User: The target is a DUF3243 domain-containing protein from Alicyclobacillus. Where does this nanobody meet it?

Target: MGVMETFENWKQFLGEHVDRAKEAGLNQDQLANIATKVGEFLASKVDPKNPEQQLLKEMWNVADDEERRAIASIMVKMADRAH

Starting nanobody: EVQLVESGGGLVQPGGSLTLSCAASGFDFEFHAMAWYRQAPGKKRELVAGILVADIAFYADSVKGRFTISRDNAKNSVYLQMNSLRAEDTAVYYCAASVLDARRNKTIDYWGQGTLVTVSS

Advisor: The site is mostly helical, with a polar stretch including target N9, Q12, E16 and R20 beside hydrophobic surface around L26, I34 and F41. All structures and binding effects here are computed rather than measured. Numbering is sequential along each chain, not by an antibody scheme.

User: Each round alters the parent, the best nanobody so far. What does H32→M/L52→Y do in round 1?

Advisor: Binder H32 in CDR1 grazes target V3, and L52 in CDR2 rests on target H17. Predicted binding is weaker, with no reliable pose. Tyrosine may crowd H17, but either substitution could be responsible.

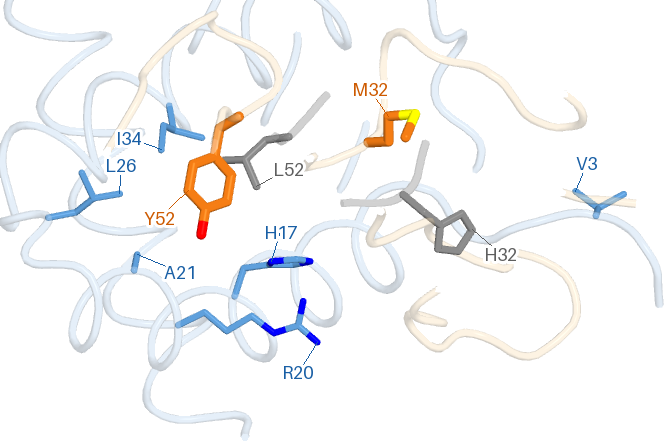
L52→Y/H32→M near target V3, H17 and R20, with old side chains gray, new ones orange and target residues blue. Each close-up shows one of several predicted models, with close polar atoms joined by dashes; some don't hold up in repeat predictions, and the text doesn't count them.

User: Round 2 is F31→D/A102→S/D109→V. What happens?

Advisor: F31 in CDR1 lies against target F41 and V46. In CDR3, the A102 backbone hydrogen-bonds to target N9, and D109 sits near the similarly charged target E16. The modelled interface deteriorates, leaving the pose uncertain. A charge on the hydrophobic patch is one plausible cause.

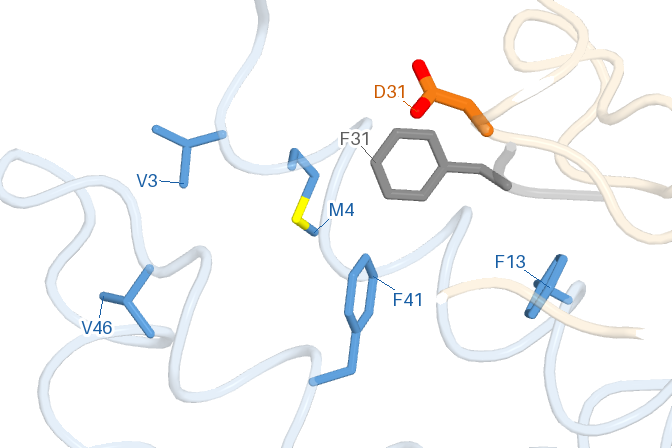
F31→D beside target F13, F41 and V46.

User: And A102→L alone in round 3?

Advisor: Alanine's contact is that backbone bond to target N9. The substitution is predicted to be harmless, and the parent stays. Leucine touches target G2 and N9, perhaps trading the hydrogen bond for packing.

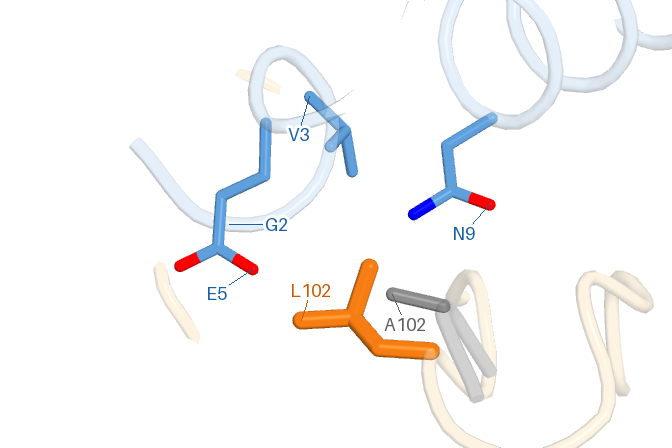
A102→L near target G2, V3 and N9.

User: What about S98→T/L100→F in round 4?

Advisor: In CDR3, S98 hydrogen-bonds to target E16 and R20, while L100 nestles against target V3, N9 and Q12. The pair is predicted to be harmful. No dependable pose emerges, though either larger side chain might lack room.

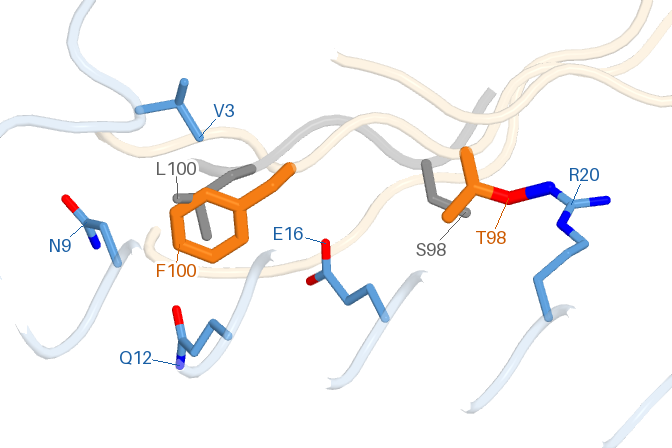
L100→F/S98→T with target N9, Q12, E16 and R20.

User: Round 5 brings F31→E/R104→Y/T107→S.

Advisor: F31 covers target F41 and V46; in CDR3, R104 has no stable partner and T107 touches target E16. Predicted binding weakens and the placement is unclear. An acid at position 31 is again a suspect, though not isolated.

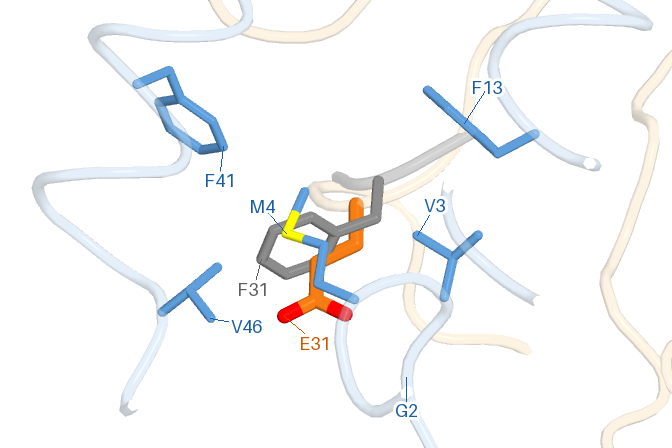
F31→E facing target F13, F41 and V46.

User: How does round 6, A33→Q/I56→W/F58→Y, fare?

Advisor: A33 in CDR1 touches target H17. In CDR2, I56 meets target I34 and K37, and F58 spans target R20, A21, A24 and L26. Predicted binding is about level, so none is kept. Glutamine hydrogen-bonds to the target E16 backbone, tryptophan meets target L26 and I34, and tyrosine preserves phenylalanine's contacts. The rearrangement apparently brings no net benefit.

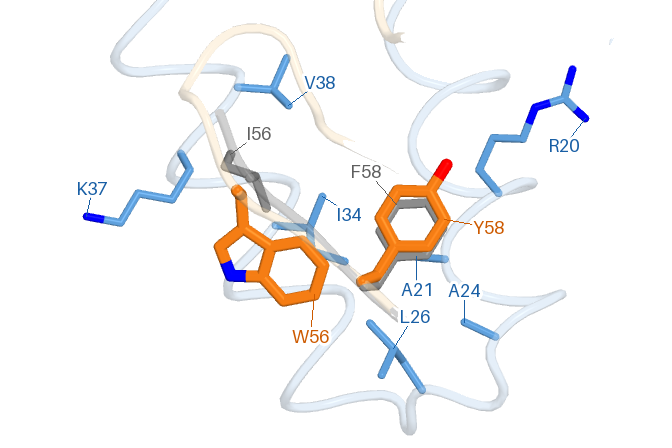
F58→Y/I56→W among target R20, L26, I34 and K37.

User: Round 7 tries T107→S by itself.

Advisor: Threonine leans on target E16. The modelled interface holds steady, and the parent remains. Serine adds a hydrogen bond to E16, and binder E30 gains a salt bridge to target K45. The cost of shedding water may offset these polar gains.

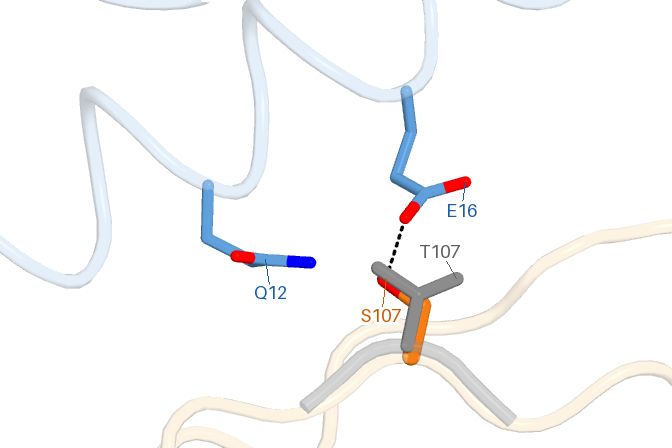
T107→S beside target Q12 and E16.

User: What follows from A54→Y/Y59→A/N105→L in round 8?

Advisor: In CDR2, A54 touches target F41 and Y59 skims target A24. N105 in CDR3 contacts target E8 and hydrogen-bonds to the side chain and backbone of target N9. Predicted binding is weaker, without a trustworthy pose. Leucine's side chain cannot make those bonds, which may contribute.

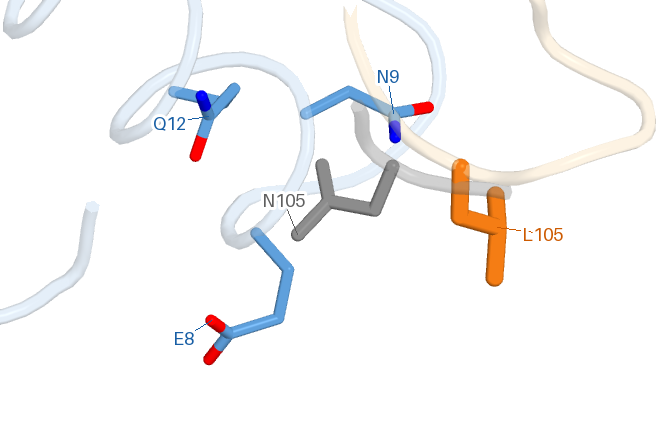
N105→L laid onto the parent's pose, near target E8, N9 and Q12.

User: And D28→T/F31→Y/T107→S in round 9?

Advisor: D28 in CDR1 has no lasting contact, F31 meets target F41 and V46, and T107 meets target E16. The set is predicted to be harmless but is not adopted. T28 stays unengaged, Y31 shifts to target V3, and S107 hydrogen-bonds to target E16. Keeping an aromatic ring at 31 may explain the tolerance.

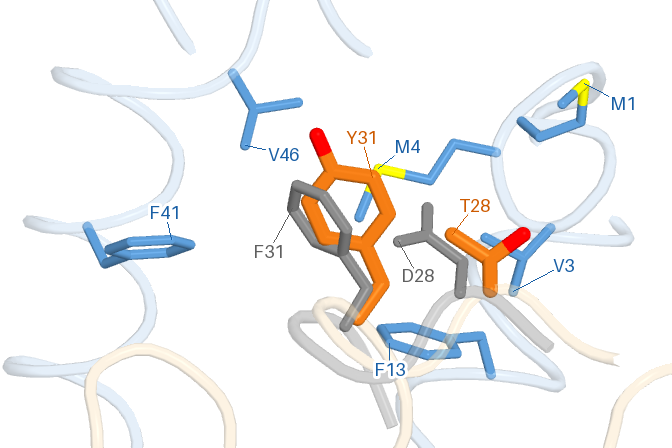
F31→Y/D28→T with target V3, F41 and V46.

User: Round 10 combines V53→S/F58→D/Y59→W.

Advisor: V53 in CDR2 presses on target V38 and F41, F58 covers target R20, A21, A24 and L26, and Y59 just reaches A24. The modelled interface deteriorates sharply, with no reliable placement. Making hydrophobic contact residues polar probably sacrifices packing.

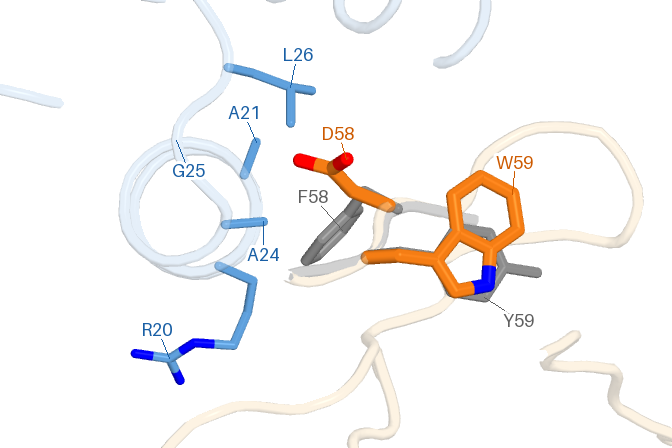
F58→D/Y59→W laid onto the parent's pose, by target R20, A24 and L26.

User: What of L52→Q/Y59→I/L100→Q in round 11?

Advisor: L52 sits on target H17, Y59 brushes target A24, and L100 meets target V3, N9 and Q12. Predicted binding is much weaker and the pose unresolved. Glutamine is costlier to bury than leucine, a possible reason.

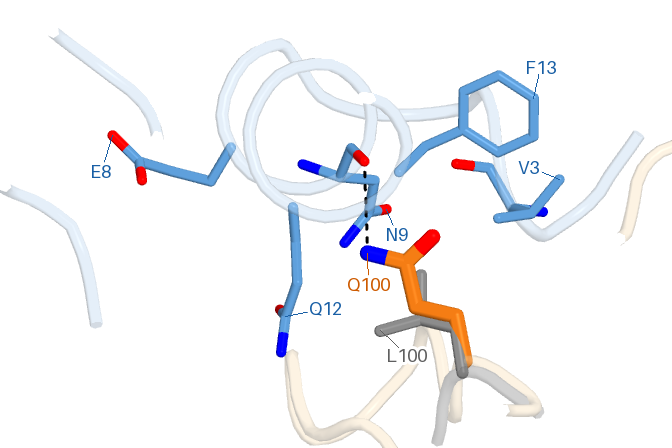
L100→Q near target V3, N9 and Q12.

User: Round 12 is Y59→F alone.

Advisor: Tyrosine hardly reaches target A24. Predicted binding is essentially unchanged, so the starting nanobody remains the parent. Phenylalanine is equally peripheral, suggesting the hydroxyl matters little.

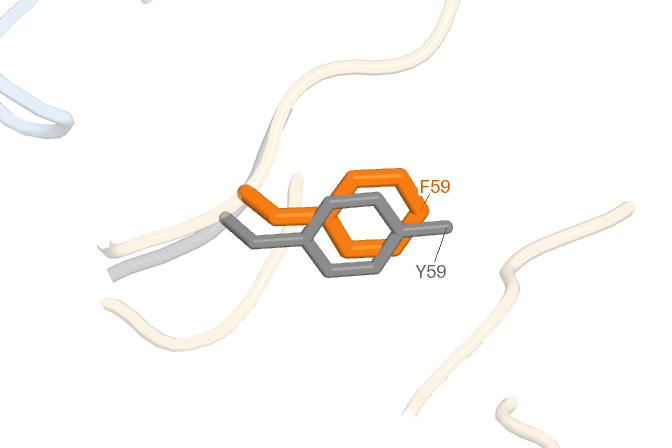
Y59→F, with no target residue close enough to draw.

User: And H32→S in round 13?

Advisor: Histidine only grazes target V3. Predicted binding is stronger, and this becomes the parent. Serine has no steady contact itself, but binder E30 now meets target F41 and forms a salt bridge with target K45. Binder V53 trades target V38 for F13, while binder A54 and L100 lose their packing on target F41 and V3, respectively. A smaller residue may let the loops settle differently, which methionine in round 1 might not allow.

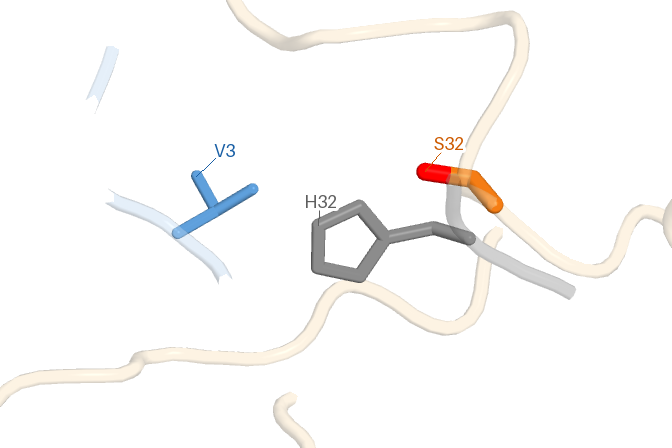
H32→S near target V3.

User: What does K106→Q do in round 14?

Advisor: This CDR3 lysine skims target Q12. The substitution is predicted to be neutral and is not retained. Glutamine's contact is just as faint, so the charge seems unimportant.

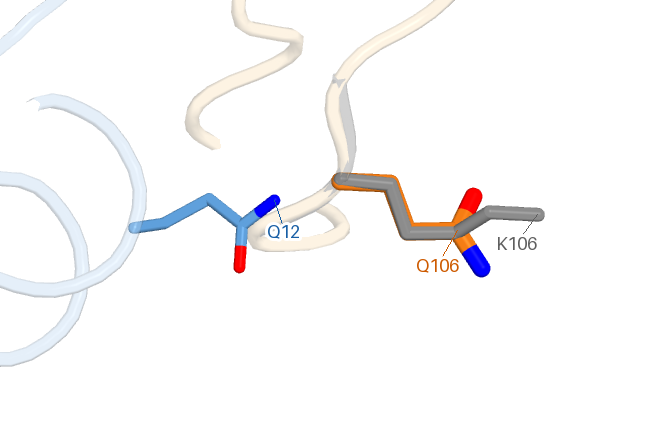
K106→Q beside target Q12.

User: Round 15 is F31→V/A54→V/N105→T.

Advisor: In this parent, F31 rests against target F13, F41 and V46, A54 brushes target F41, and N105 touches target E8 and hydrogen-bonds to target N9. The combination is predicted to be very harmful, yielding no credible pose. The shorter residues at 31 and 105 may fall short of their partners.

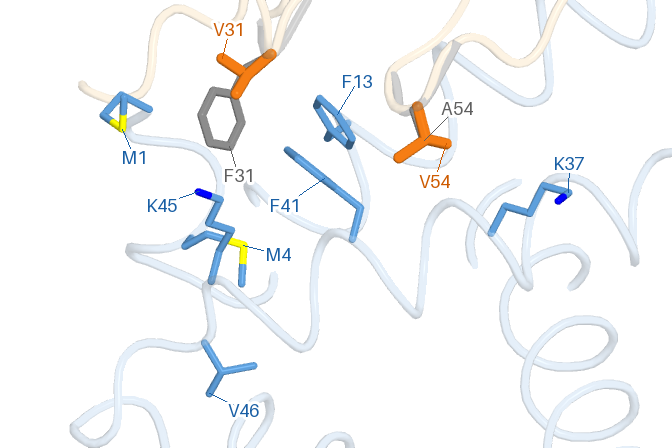
F31→V/A54→V among target F13, F41 and V46.

User: How about F58→L/K106→Q/T107→S in round 16?

Advisor: F58 spans target R20, A21, A24 and L26, K106 skims target Q12, and T107 now hydrogen-bonds to Q12 while touching target E16. The modelled interface improves, and all three carry forward. The new residues keep the same partners. Binder F31 gains target K45, while target R20 loses its hydrogen bond to binder S98 and salt bridge to binder D109. Leucine may fit better, since the other substitutions were neutral singly, but it is never tested alone and the contacts do not explain the gain.

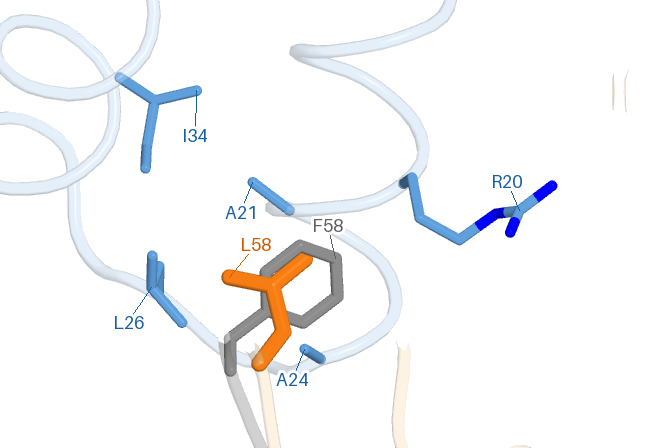
F58→L against target R20, A21, A24 and L26.

User: Round 17 pairs A35→I/D109→R.

Advisor: A35 in CDR1 scarcely reaches target R20, and D109 lies near the acidic target E16. The pair is predicted to be helpful and joins the parent. Isoleucine packs against R20, and binder V53 regains target V38, though binder L52 and N105 lose contact with target R20 and Q12. Filling space or relieving repulsion from E16 could help, although arginine brings its own like charge near R20.

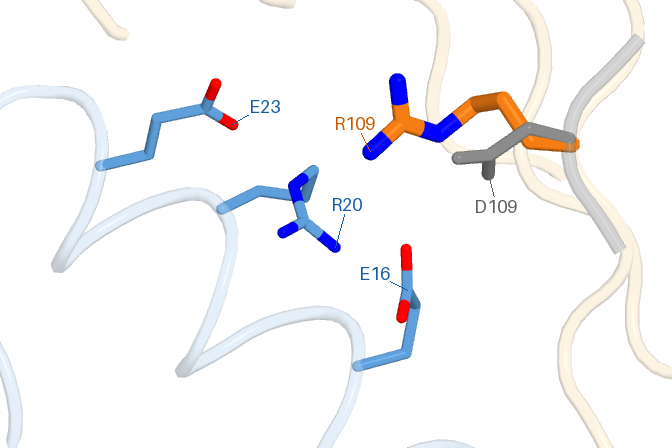
D109→R with target E16, R20 and E23.

User: And L52→F/S107→M in round 18?

Advisor: L52 rests on target H17, while S107 hydrogen-bonds to target Q12 and touches target E16. Predicted binding is far weaker, so the parent stands. Phenylalanine reaches target H17, R20 and I34, and methionine touches Q12 and E16 without the hydrogen bond. Binder F31, V53 and L58 lose target F13, V38 and R20, respectively, suggesting that the added bulk displaces neighbours.

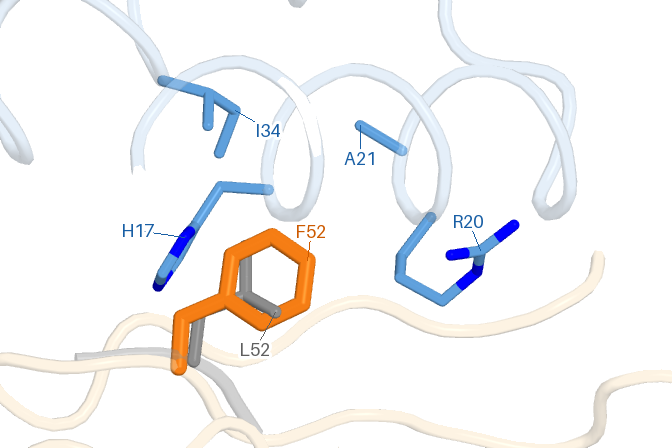
L52→F among target H17, R20, A21 and I34.

User: Which design comes out best overall?

Advisor: The round 17 design, carrying H32→S/A35→I/F58→L/K106→Q/T107→S/D109→R, has far stronger predicted binding than the start and a confidently modelled interface.

Final nanobody: EVQLVESGGGLVQPGGSLTLSCAASGFDFEFSAMIWYRQAPGKKRELVAGILVADIALYADSVKGRFTISRDNAKNSVYLQMNSLRAEDTAVYYCAASVLDARRNQSIRYWGQGTLVTVSS

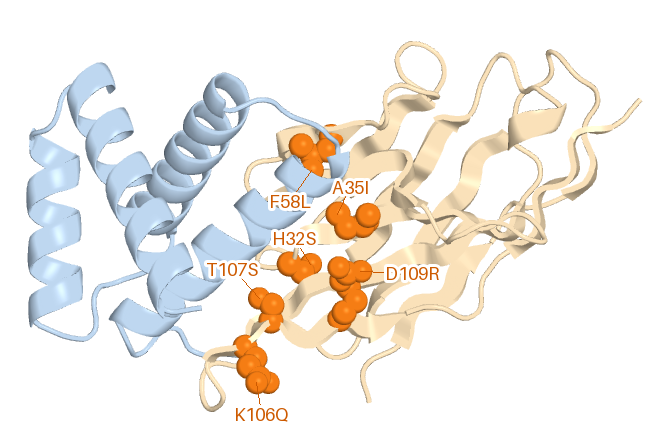
The whole final complex, with the target pale blue, the binder pale orange and side chains that differ from the start as orange spheres.

User: What does this target want from a binder?

Advisor: The predictions favor hydrophobic packing of the right size: an aromatic at binder 31 against target F13, F41 and V46, valine at 53 by target V38 and F41, leucine at 52 on target H17, leucine at 58 by target A21, A24 and L26, and leucine at 100 by target N9 and Q12. Binder framework residues Y37 and L47 also meet target E23, though neither is varied.

On the polar side, they favor compact hydrogen-bonding residues, pairing binder S98 with target E16, N105 with target N9 and S107 with target Q12, alongside the salt bridge from binder E30 to target K45. Serine at 32 is the only substitution predicted to help on its own; I35 and R109 are supported as a pair.

They disfavor acids at 31 or 58, polar replacements or aromatic bulk at 52 and 100, and losing asparagine at 105. Those warnings come from combined substitutions, so each position's share remains an inference.